# Shaping a nanobody against a bacterial fasciclin domain-containing protein

The target was a bacterial fasciclin domain-containing protein: MGFGLVSTSPSEAATKKHHRHHHHTAACNHLGNGIVGVASKNKDLTTTVTAIKKAGLVGALSGPGPLTVFAPTNEGWAKMPKDQREGLMNDPKRLKDVLTYHVVKGKFDAAALDGKRSIKTLEGQDLMLDNKDGKLIVDGCIVTTPDVKTSNGIVHLIDAVAMPERGK

The starting nanobody, numbered sequentially along the chain like the target, was: DVQLVESGGGLVQAGGSLGLSCAASGTTSYVLFMGWYRQAPGKQREMVATSTGSGTTEYADSAKGRFTISRDNAKNTVYLQMNSLKPEDTAVYYCNYVVREAGGPREYYWGQGTQVTVSS

The predicted pose of the binder on its target:
Amino acid sequence: MGFGLVSTSPSEAATKKHHRHHHHTAACNHLGNGIVGVASKNKDLTTTVTAIKKAGLVGALSGPGPLTVFAPTNEGWAKMPKDQREGLMNDPKRLKDVLTYHVVKGKFDAAALDGKRSIKTLEGQDLMLDNKDGKLIVDGCIVTTPDVKTSNGIVHLIDAVAMPERGK
Amino acid sequence: DVQLVESGGGLVQAGGSLGLSCAASGTTSYVLFMGWYRQAPGKQREMVATSTGSGTTEYADSAKGRFTISRDNAKNTVYLQMNSLKPEDTAVYYCNYVVREAGGPREYYWGQGTQVTVSS
Repeated sequence: MGFGLVSTSPSEAATKKHHRHHHHTAACNHLGNGIVGVASKNKDLTTTVTAIKKAGLVGALSGPGPLTVFAPTNEGWAKMPKDQREGLMNDPKRLKDVLTYHVVKGKFDAAALDGKRSIKTLEGQDLMLDNKDGKLIVDGCIVTTPDVKTSNGIVHLIDAVAMPERGK
Repeated sequence: DVQLVESGGGLVQAGGSLGLSCAASGTTSYVLFMGWYRQAPGKQREMVATSTGSGTTEYADSAKGRFTISRDNAKNTVYLQMNSLKPEDTAVYYCNYVVREAGGPREYYWGQGTQVTVSS
């Protein structure tokens, strides 16, 4: 008569209290659901994630945001000549400039970008925006997968690497 | 590489109209935008009208309602139709293309200019 009540209630309550105090404070607000976490789970973005880590941008992209990131796919990186791509990956200062050129402060889904001609990046130079045949174009790069939502912003997958002008 | 040749300039009376064209050769696979700029004697070059590759336009305040930028893709030519011309529109008019290959820097191409003179 009393056996089922004791076994069920204490275990469930203790588990909920422990997970709520520790896991909600440390785990739920951060990398797994943010820009970096979502990008890290996407097999098409492994080169972009590697670049983010090499440039030391994990912290900047994991902040409260909102941020909008135009993330080149692995195929997008492959369009860059091999020597140029390897040189960039081995130059963290230049890589940071290139990657911050893909980041915009604010939350801009594809609808919010439509009709805009340009948008200022964290690097400081503008991306040129266009819409061609129903596809959003970002500085000549086609958005292949728009509107990937994250806890601190939006990621748009693009089919090439946008390159800022040097000496800016 | 891209070469630009402007034509259609000349002398016109105030209130008149003039059409400029800019033929492009050696075009790339993607044009970020194209535009018309002008430079009057003793002044800096200024934007008159621009268009994205898909046709989204922007005009200087001085050009709005009087000038129209357009493109003929089959001829690789961009146009500037100028109506209700004023003496202050007198300048050398330059066309400009801004292009980018994927994974590369922007490249800027300019024509040599065509003179537009508006007499009062």

All structures and binding changes described here were computed by a model that assessed predicted interfaces, and none was measured.

## The three binding loops

The first variant combined Tyr30Leu/Thr57Glu/Arg100Tyr/Pro105Ile, spanning the nanobody's CDR1, CDR2 and CDR3 loops. The starting design could not be placed reliably on the target, so the old residues had no assignable contacts. Predicted affinity decreased, and the starting design remained the incumbent, the best so far and the basis for the next variant. The new placement was also uncertain, leaving no structural explanation.

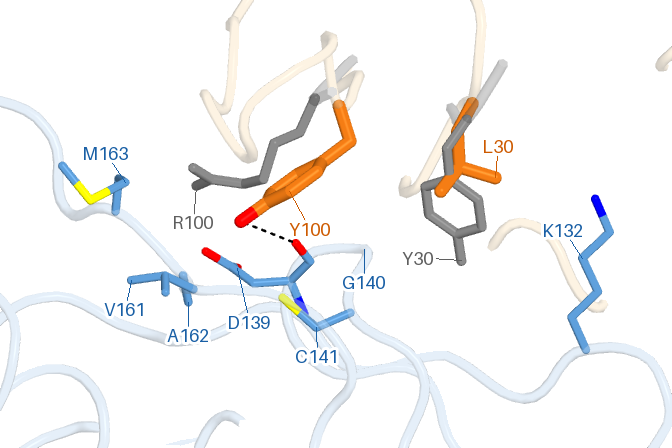
Arg100Tyr and Tyr30Leu near target Asp139, Gly140 and Val161, with old side chains in gray, new ones in orange and target residues in blue. Each close-up shows one of several predicted models, with close polar atoms joined by dashes; the text follows the consensus of the predictions, so the two can differ.

Thr50Val replaced a hydroxyl with a methyl group in CDR2, at a position with no known partner. By the model, this variant was less likely to bind, and it was dropped. It offered no dependable complex to interpret.

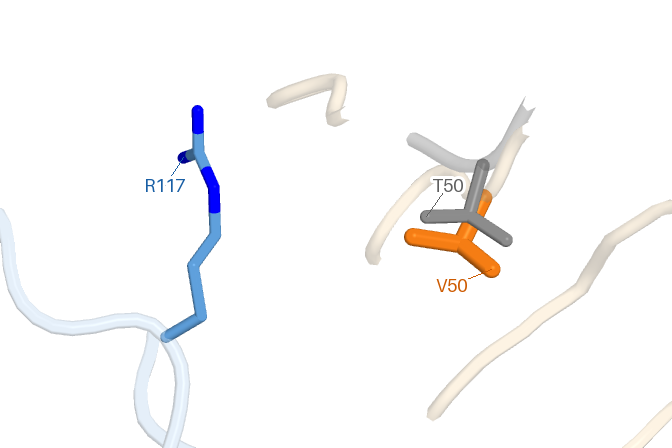
Thr50Val beside target Arg117.

Thr52Ile put a larger, nonpolar side chain in place of another CDR2 threonine whose contacts were unknown. Predicted affinity fell, so Thr52 stayed. How the nanobody sat on the target was still unresolved.

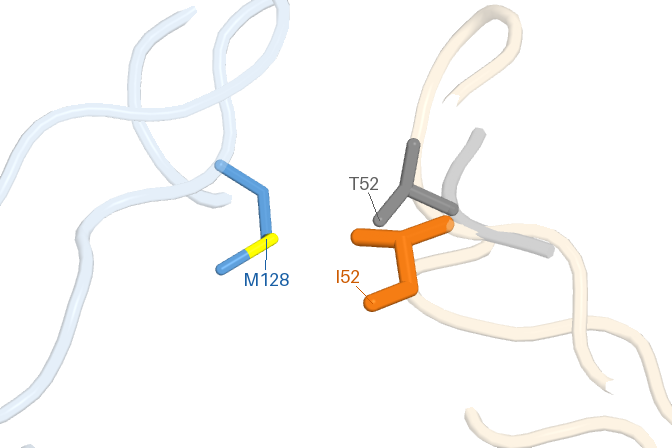
Thr52Ile near target Met128, with the old binder laid onto the new pose.

Gly104Tyr added an aromatic ring to CDR3, where the glycine had no established contacts. Predicted affinity increased, and the variant became the incumbent. The complex was now well defined, with Tyr104 resting against target Pro81 and Gln84. The ring probably supplied useful contact surface, and replacing a flexible glycine may also have steadied the loop.

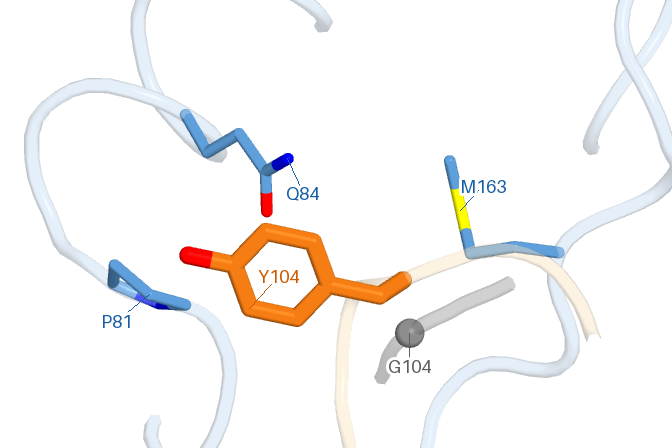
Gly104Tyr with target Pro81, Gln84 and Met163.

## Around target Arg117 and Asp130

Thr56Val altered a CDR2 residue that lay against target Arg117 and hydrogen-bonded to it through its own backbone. Predicted affinity was essentially unchanged, and the incumbent stood. Val56 kept the packing without that bond, while binder Tyr30 gained a hydrogen bond to target Asp130, so loss and gain may have cancelled.

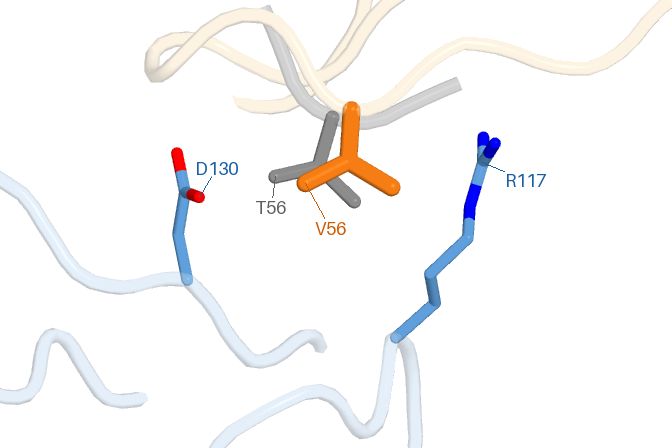
Thr56Val with target Arg117 and Asp130.

Next door, Thr57Arg lengthened a residue that only grazed target Arg117. The model found the variant about as likely to bind, and it was not kept. Arg57 also made only glancing contact, suggesting that this side chain mattered little. Binder Thr56 lost its backbone bond to target Arg117, and binder Arg100 its contact with target Gly140, at no evident cost.

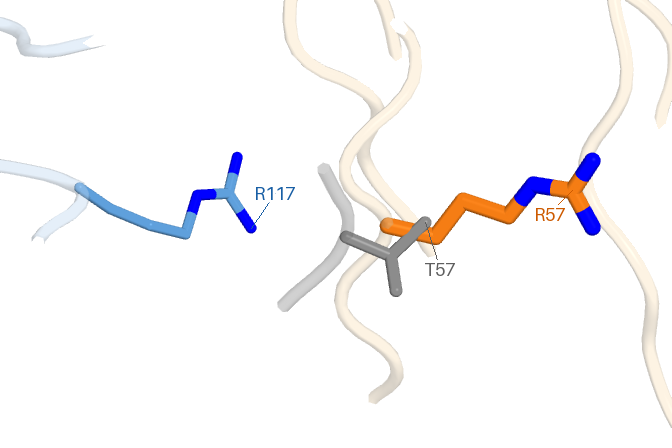
Thr57Arg next to target Arg117.

Leu32Ile/Gly53Pro/Ser54His/Tyr108Thr changed all three loops. Leu32 had rested on target Met128 and Asp139. Gly53 and Ser54 had hydrogen-bonded to target Asp130, with Ser54 also reaching the backbone of target Asn131, and Tyr108 had packed against and hydrogen-bonded to target Glu165. Predicted affinity rose, and all four substitutions were carried forward.

Ile32 kept the Asp139 contact, Pro53 barely reached Asp130, and His54 hydrogen-bonded to Asp130 while lying against it and target Lys132. Thr108 held Glu165 through both backbone and side chain. Among other shifts, binder Thr56 switched its hydrogen bonding to Asp130, and binder Arg106 paired backbones with target Met163. A better-fitting polar network was a plausible cause, although no single substitution could be credited.

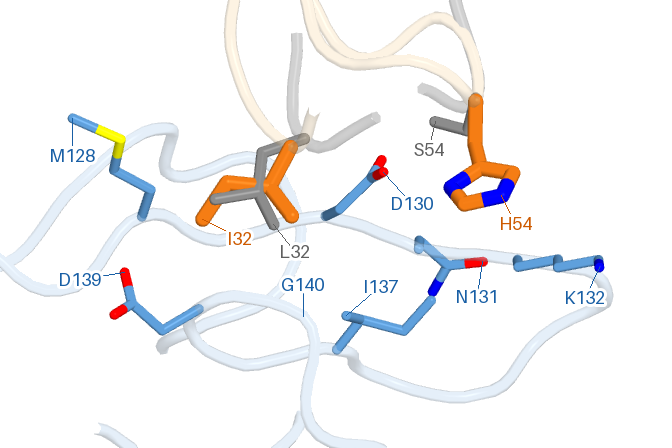
Ser54His and Leu32Ile among target Met128, Asp130, Lys132 and Asp139.

Thr52His introduced a ring where the threonine had nestled against target Asp130 and hydrogen-bonded to it. Predicted affinity decreased sharply, and the variant was discarded. No reliable complex remained. Since isoleucine had also fared worse here, the position seemed to favor a small side chain bearing a hydroxyl.

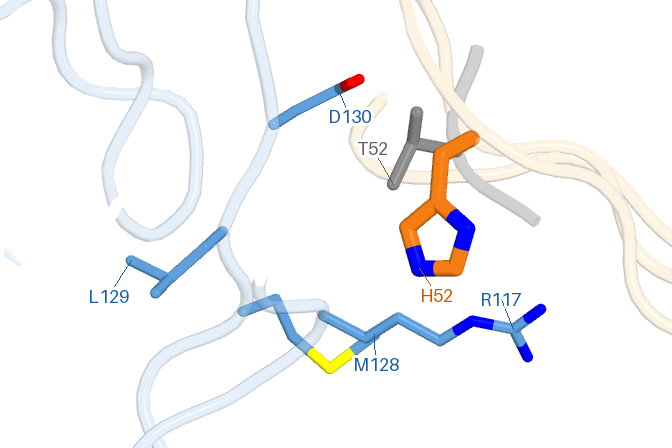
Thr52His with target Arg117, Met128 and Asp130.

Glu58Tyr/Glu107Gln removed two negative charges from the binder. Glu58 had leaned on target Arg117, and Glu107 had just brushed target Glu165. This pair was more likely to bind, by the model, and became the incumbent. Tyr58 lay along target Lys116 and Arg117 and hydrogen-bonded to the Lys116 backbone, while Gln107 stayed peripheral. Aromatic rings suit the long stems of basic side chains, which may explain the gain, but reduced repulsion from Glu165 could also have contributed.

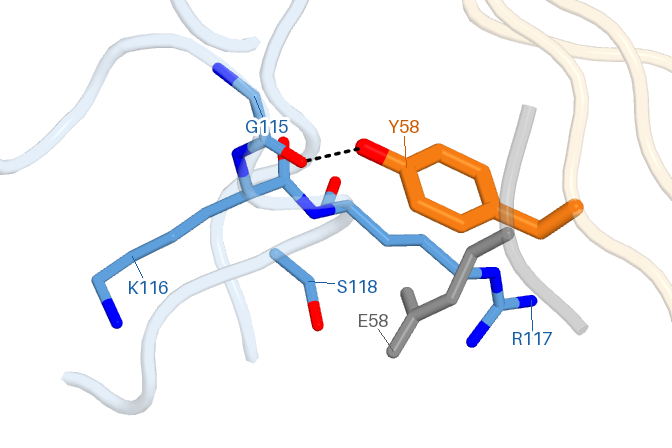
Glu58Tyr alongside target Gly115, Lys116 and Arg117.

## Around target Glu165 and Asp139

Ile32Leu/Tyr58Glu/Tyr104Gly/Thr108Tyr restored four starting residues. On the target, Ile32 had touched Met128 and Asp139, Tyr58 had engaged Lys116 and Arg117, Tyr104 had met Gln84, and Thr108 had bonded to Glu165. A large decrease in predicted affinity left the incumbent in place. The model could no longer position the nanobody with confidence, and the loss could not be divided among the reversions.

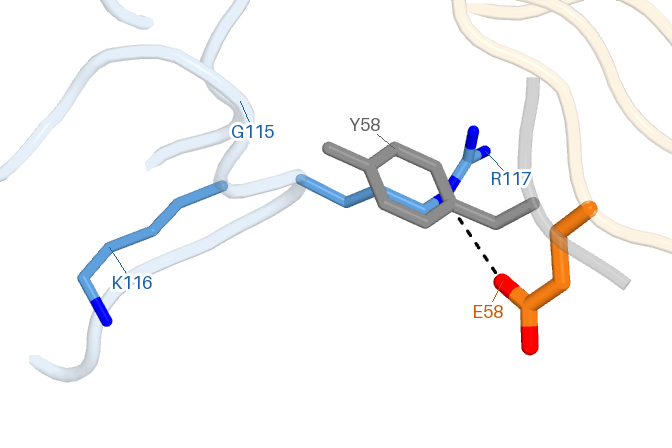
Tyr58Glu with target Gly115, Lys116 and Arg117.

Thr108Tyr alone replaced the threonine whose backbone and hydroxyl bonded to target Glu165. By the model, it was far less likely to bind, and Thr108 was retained. This one reversion sufficed to make the placement uncertain. Tyrosine had fitted here in an earlier incumbent, so its cost probably depended on context: the interface may since have shifted to suit the shorter side chain.

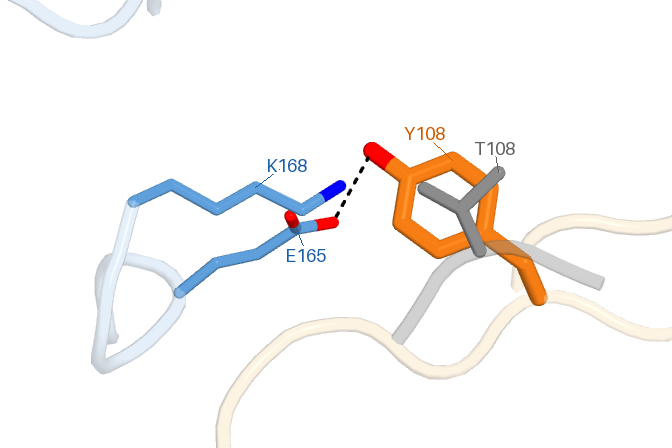
Thr108Tyr near target Glu165 and Lys168.

In CDR1, Tyr30Glu exchanged a ring that sat on target Gly140 for a carboxylate. Predicted affinity increased, making this the new incumbent. Glu30 hardly contacted Gly140, but binder Phe33 and Thr50 now met target Arg117, while binder Ile32 left target Met128. The local contacts did not explain the gain, which may have come from a small reseating of the nanobody.

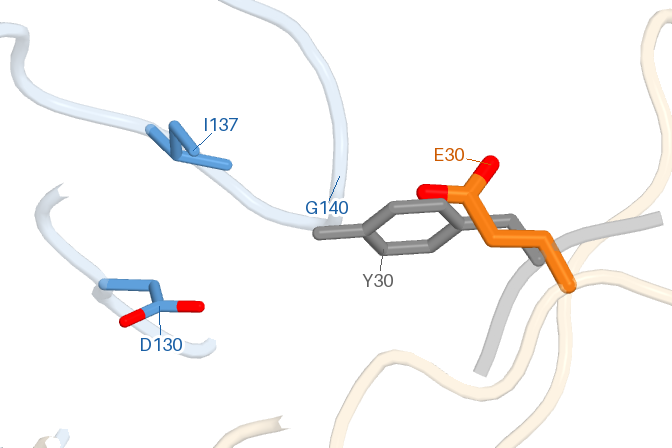
Tyr30Glu with target Asp130, Ile137 and Gly140.

Arg106Leu replaced a CDR3 arginine that formed a salt bridge with target Asp139 and hydrogen-bonded to target Tyr101 and the backbones of target Asp126 and Met163. Predicted affinity fell steeply, so the arginine stayed. Leu106 preserved the backbone pairing with Met163 and touched target Glu165, but the other bonds vanished. A hydrocarbon apparently could not stand in for a charged group that donated hydrogen bonds in several directions.

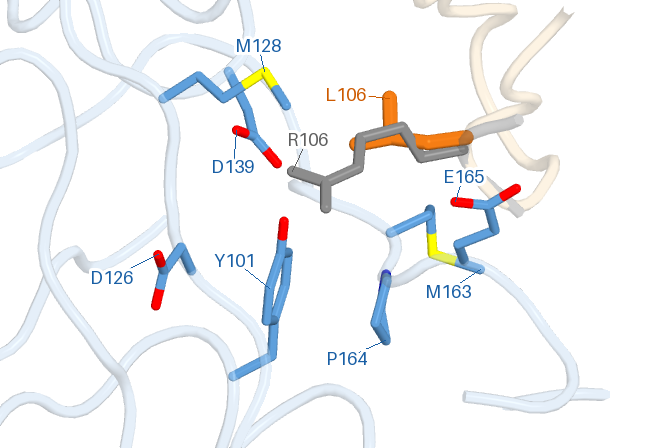
Arg106Leu amid target Tyr101, Asp126, Asp139 and Met163.

## Across the binding face

Ile32Tyr/Phe33Asn/Thr50Asp/Arg100Met spread across the interface. On the target, Ile32 had contacted Asp139, Phe33 had covered Arg117 and Met128, and Thr50 had touched Arg117. Binder Arg100 had lain on target Gly140 and hydrogen-bonded to the backbones of target Asp139 and Val161. The model rated this variant less likely to bind, and it was set aside.

Asp50 gained a salt bridge with Arg117 and Tyr32 reached Gly140, but Asn33 scarcely met Met128, and Met100 merely packed against Asp139. Binder His54 also lost its hydrogen bond to target Asp130. The lost aromatic packing and hydrogen bonds probably outweighed the new interactions.

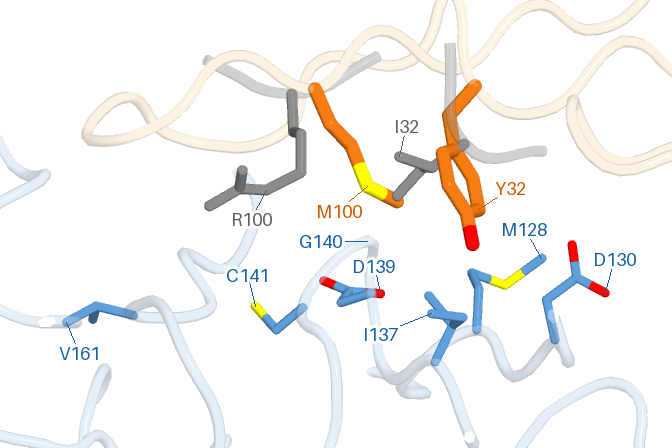
Arg100Met and Ile32Tyr around target Asp139, Gly140 and Val161.

His54Asn/Arg100Asn/Arg106His/Thr108Lys swapped polar residues for other polar ones. The target partners had included Asp130 for His54, the Asp139 and Val161 backbones for Arg100, Tyr101 and Asp139 for Arg106, and Glu165 for Thr108. Predicted affinity decreased greatly, and the incumbent held. With no trustworthy complex, individual effects were unclear, but polarity seemed insufficient without suitable reach and shape.

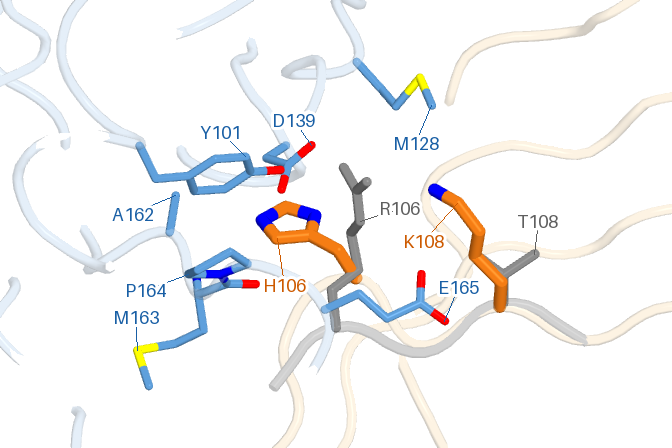
Arg106His and Thr108Lys near target Tyr101, Asp139 and Glu165, with the variant laid onto the earlier design's pose.

Ile32Met/His54Phe changed the isoleucine against target Asp139 and the histidine that bonded to target Asp130 and touched target Lys132. The variant was much less likely to bind, by the model, and was not adopted. Met32 made no consistent contact. Phe54 packed against target Asp130, Lys132 and Ile137, but bonded to Asp130 only through its backbone. Placing a nonpolar ring beside that carboxylate may have been costly, as may losing the Ile32 contact.

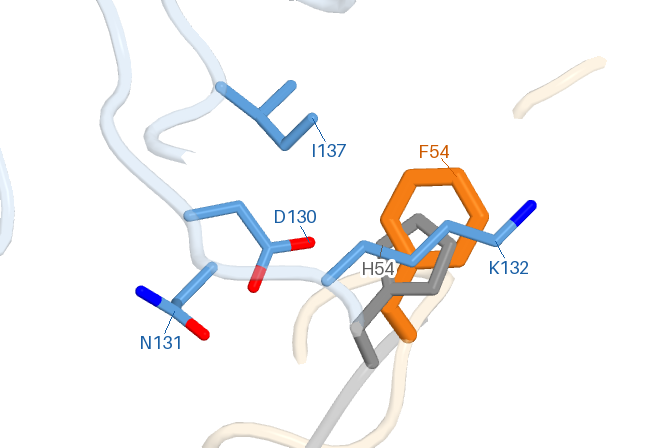
His54Phe with target Asp130, Lys132 and Ile137.

Thr52Pro/Arg106Leu replaced the threonine bonded to target Asp130 and the arginine that engaged target Tyr101, Asp126, Asp139 and Met163. Predicted affinity dropped far below the incumbent's, and the variant had no dependable placement. Arg106Leu had caused a large decrease alone, so proline's share was unknown, although it lacked the threonine's hydroxyl.

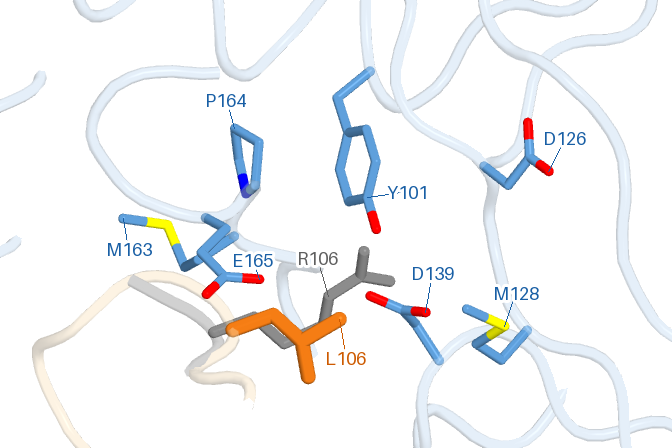
Arg106Leu near target Tyr101, Asp126 and Asp139, with the variant superimposed on the earlier design's pose.

## The whole interface

The best design carried Tyr30Glu/Leu32Ile/Gly53Pro/Ser54His/Glu58Tyr/Gly104Tyr/Glu107Gln/Tyr108Thr. Its predicted affinity was far above that of the start, and its interface was modelled with confidence.

Its sequence was: DVQLVESGGGLVQAGGSLGLSCAASGTTSEVIFMGWYRQAPGKQREMVATSTPHGTTYYADSAKGRFTISRDNAKNTVYLQMNSLKPEDTAVYYCNYVVREAGYPRQTYWGQGTQVTVSS

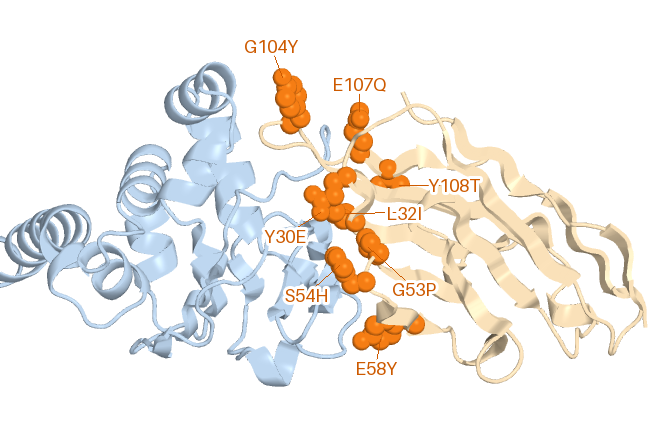
The whole final complex, with the target in pale blue, the binder in pale orange and side chains that differ from the start as orange spheres.

The predictions favored a binder that met the target's acidic residues with well-placed hydrogen-bond donors. In CDR2, small hydroxyl-bearing Thr52 and Thr56 joined His54 around target Asp130. In CDR3, the long, positive Arg106 reached target Asp139 and Tyr101, Arg100 bonded to the nearby target backbone, and compact Thr108 held target Glu165. Aromatic binder residues supplied packing: Phe33 on target Arg117 and Met128, Tyr58 along target Gly115 to Arg117, and Tyr104 on target Gln84.

The predictions argued against larger side chains at binder position 52, leucine at 106, and tyrosine at 108 in the improved interface. Less directly, because they were changed only in combinations, they supported keeping binder Ile32, Phe33, His54 and Arg100. They did not favor trading the established hydrogen bonds for extra nonpolar contact or a new salt bridge elsewhere.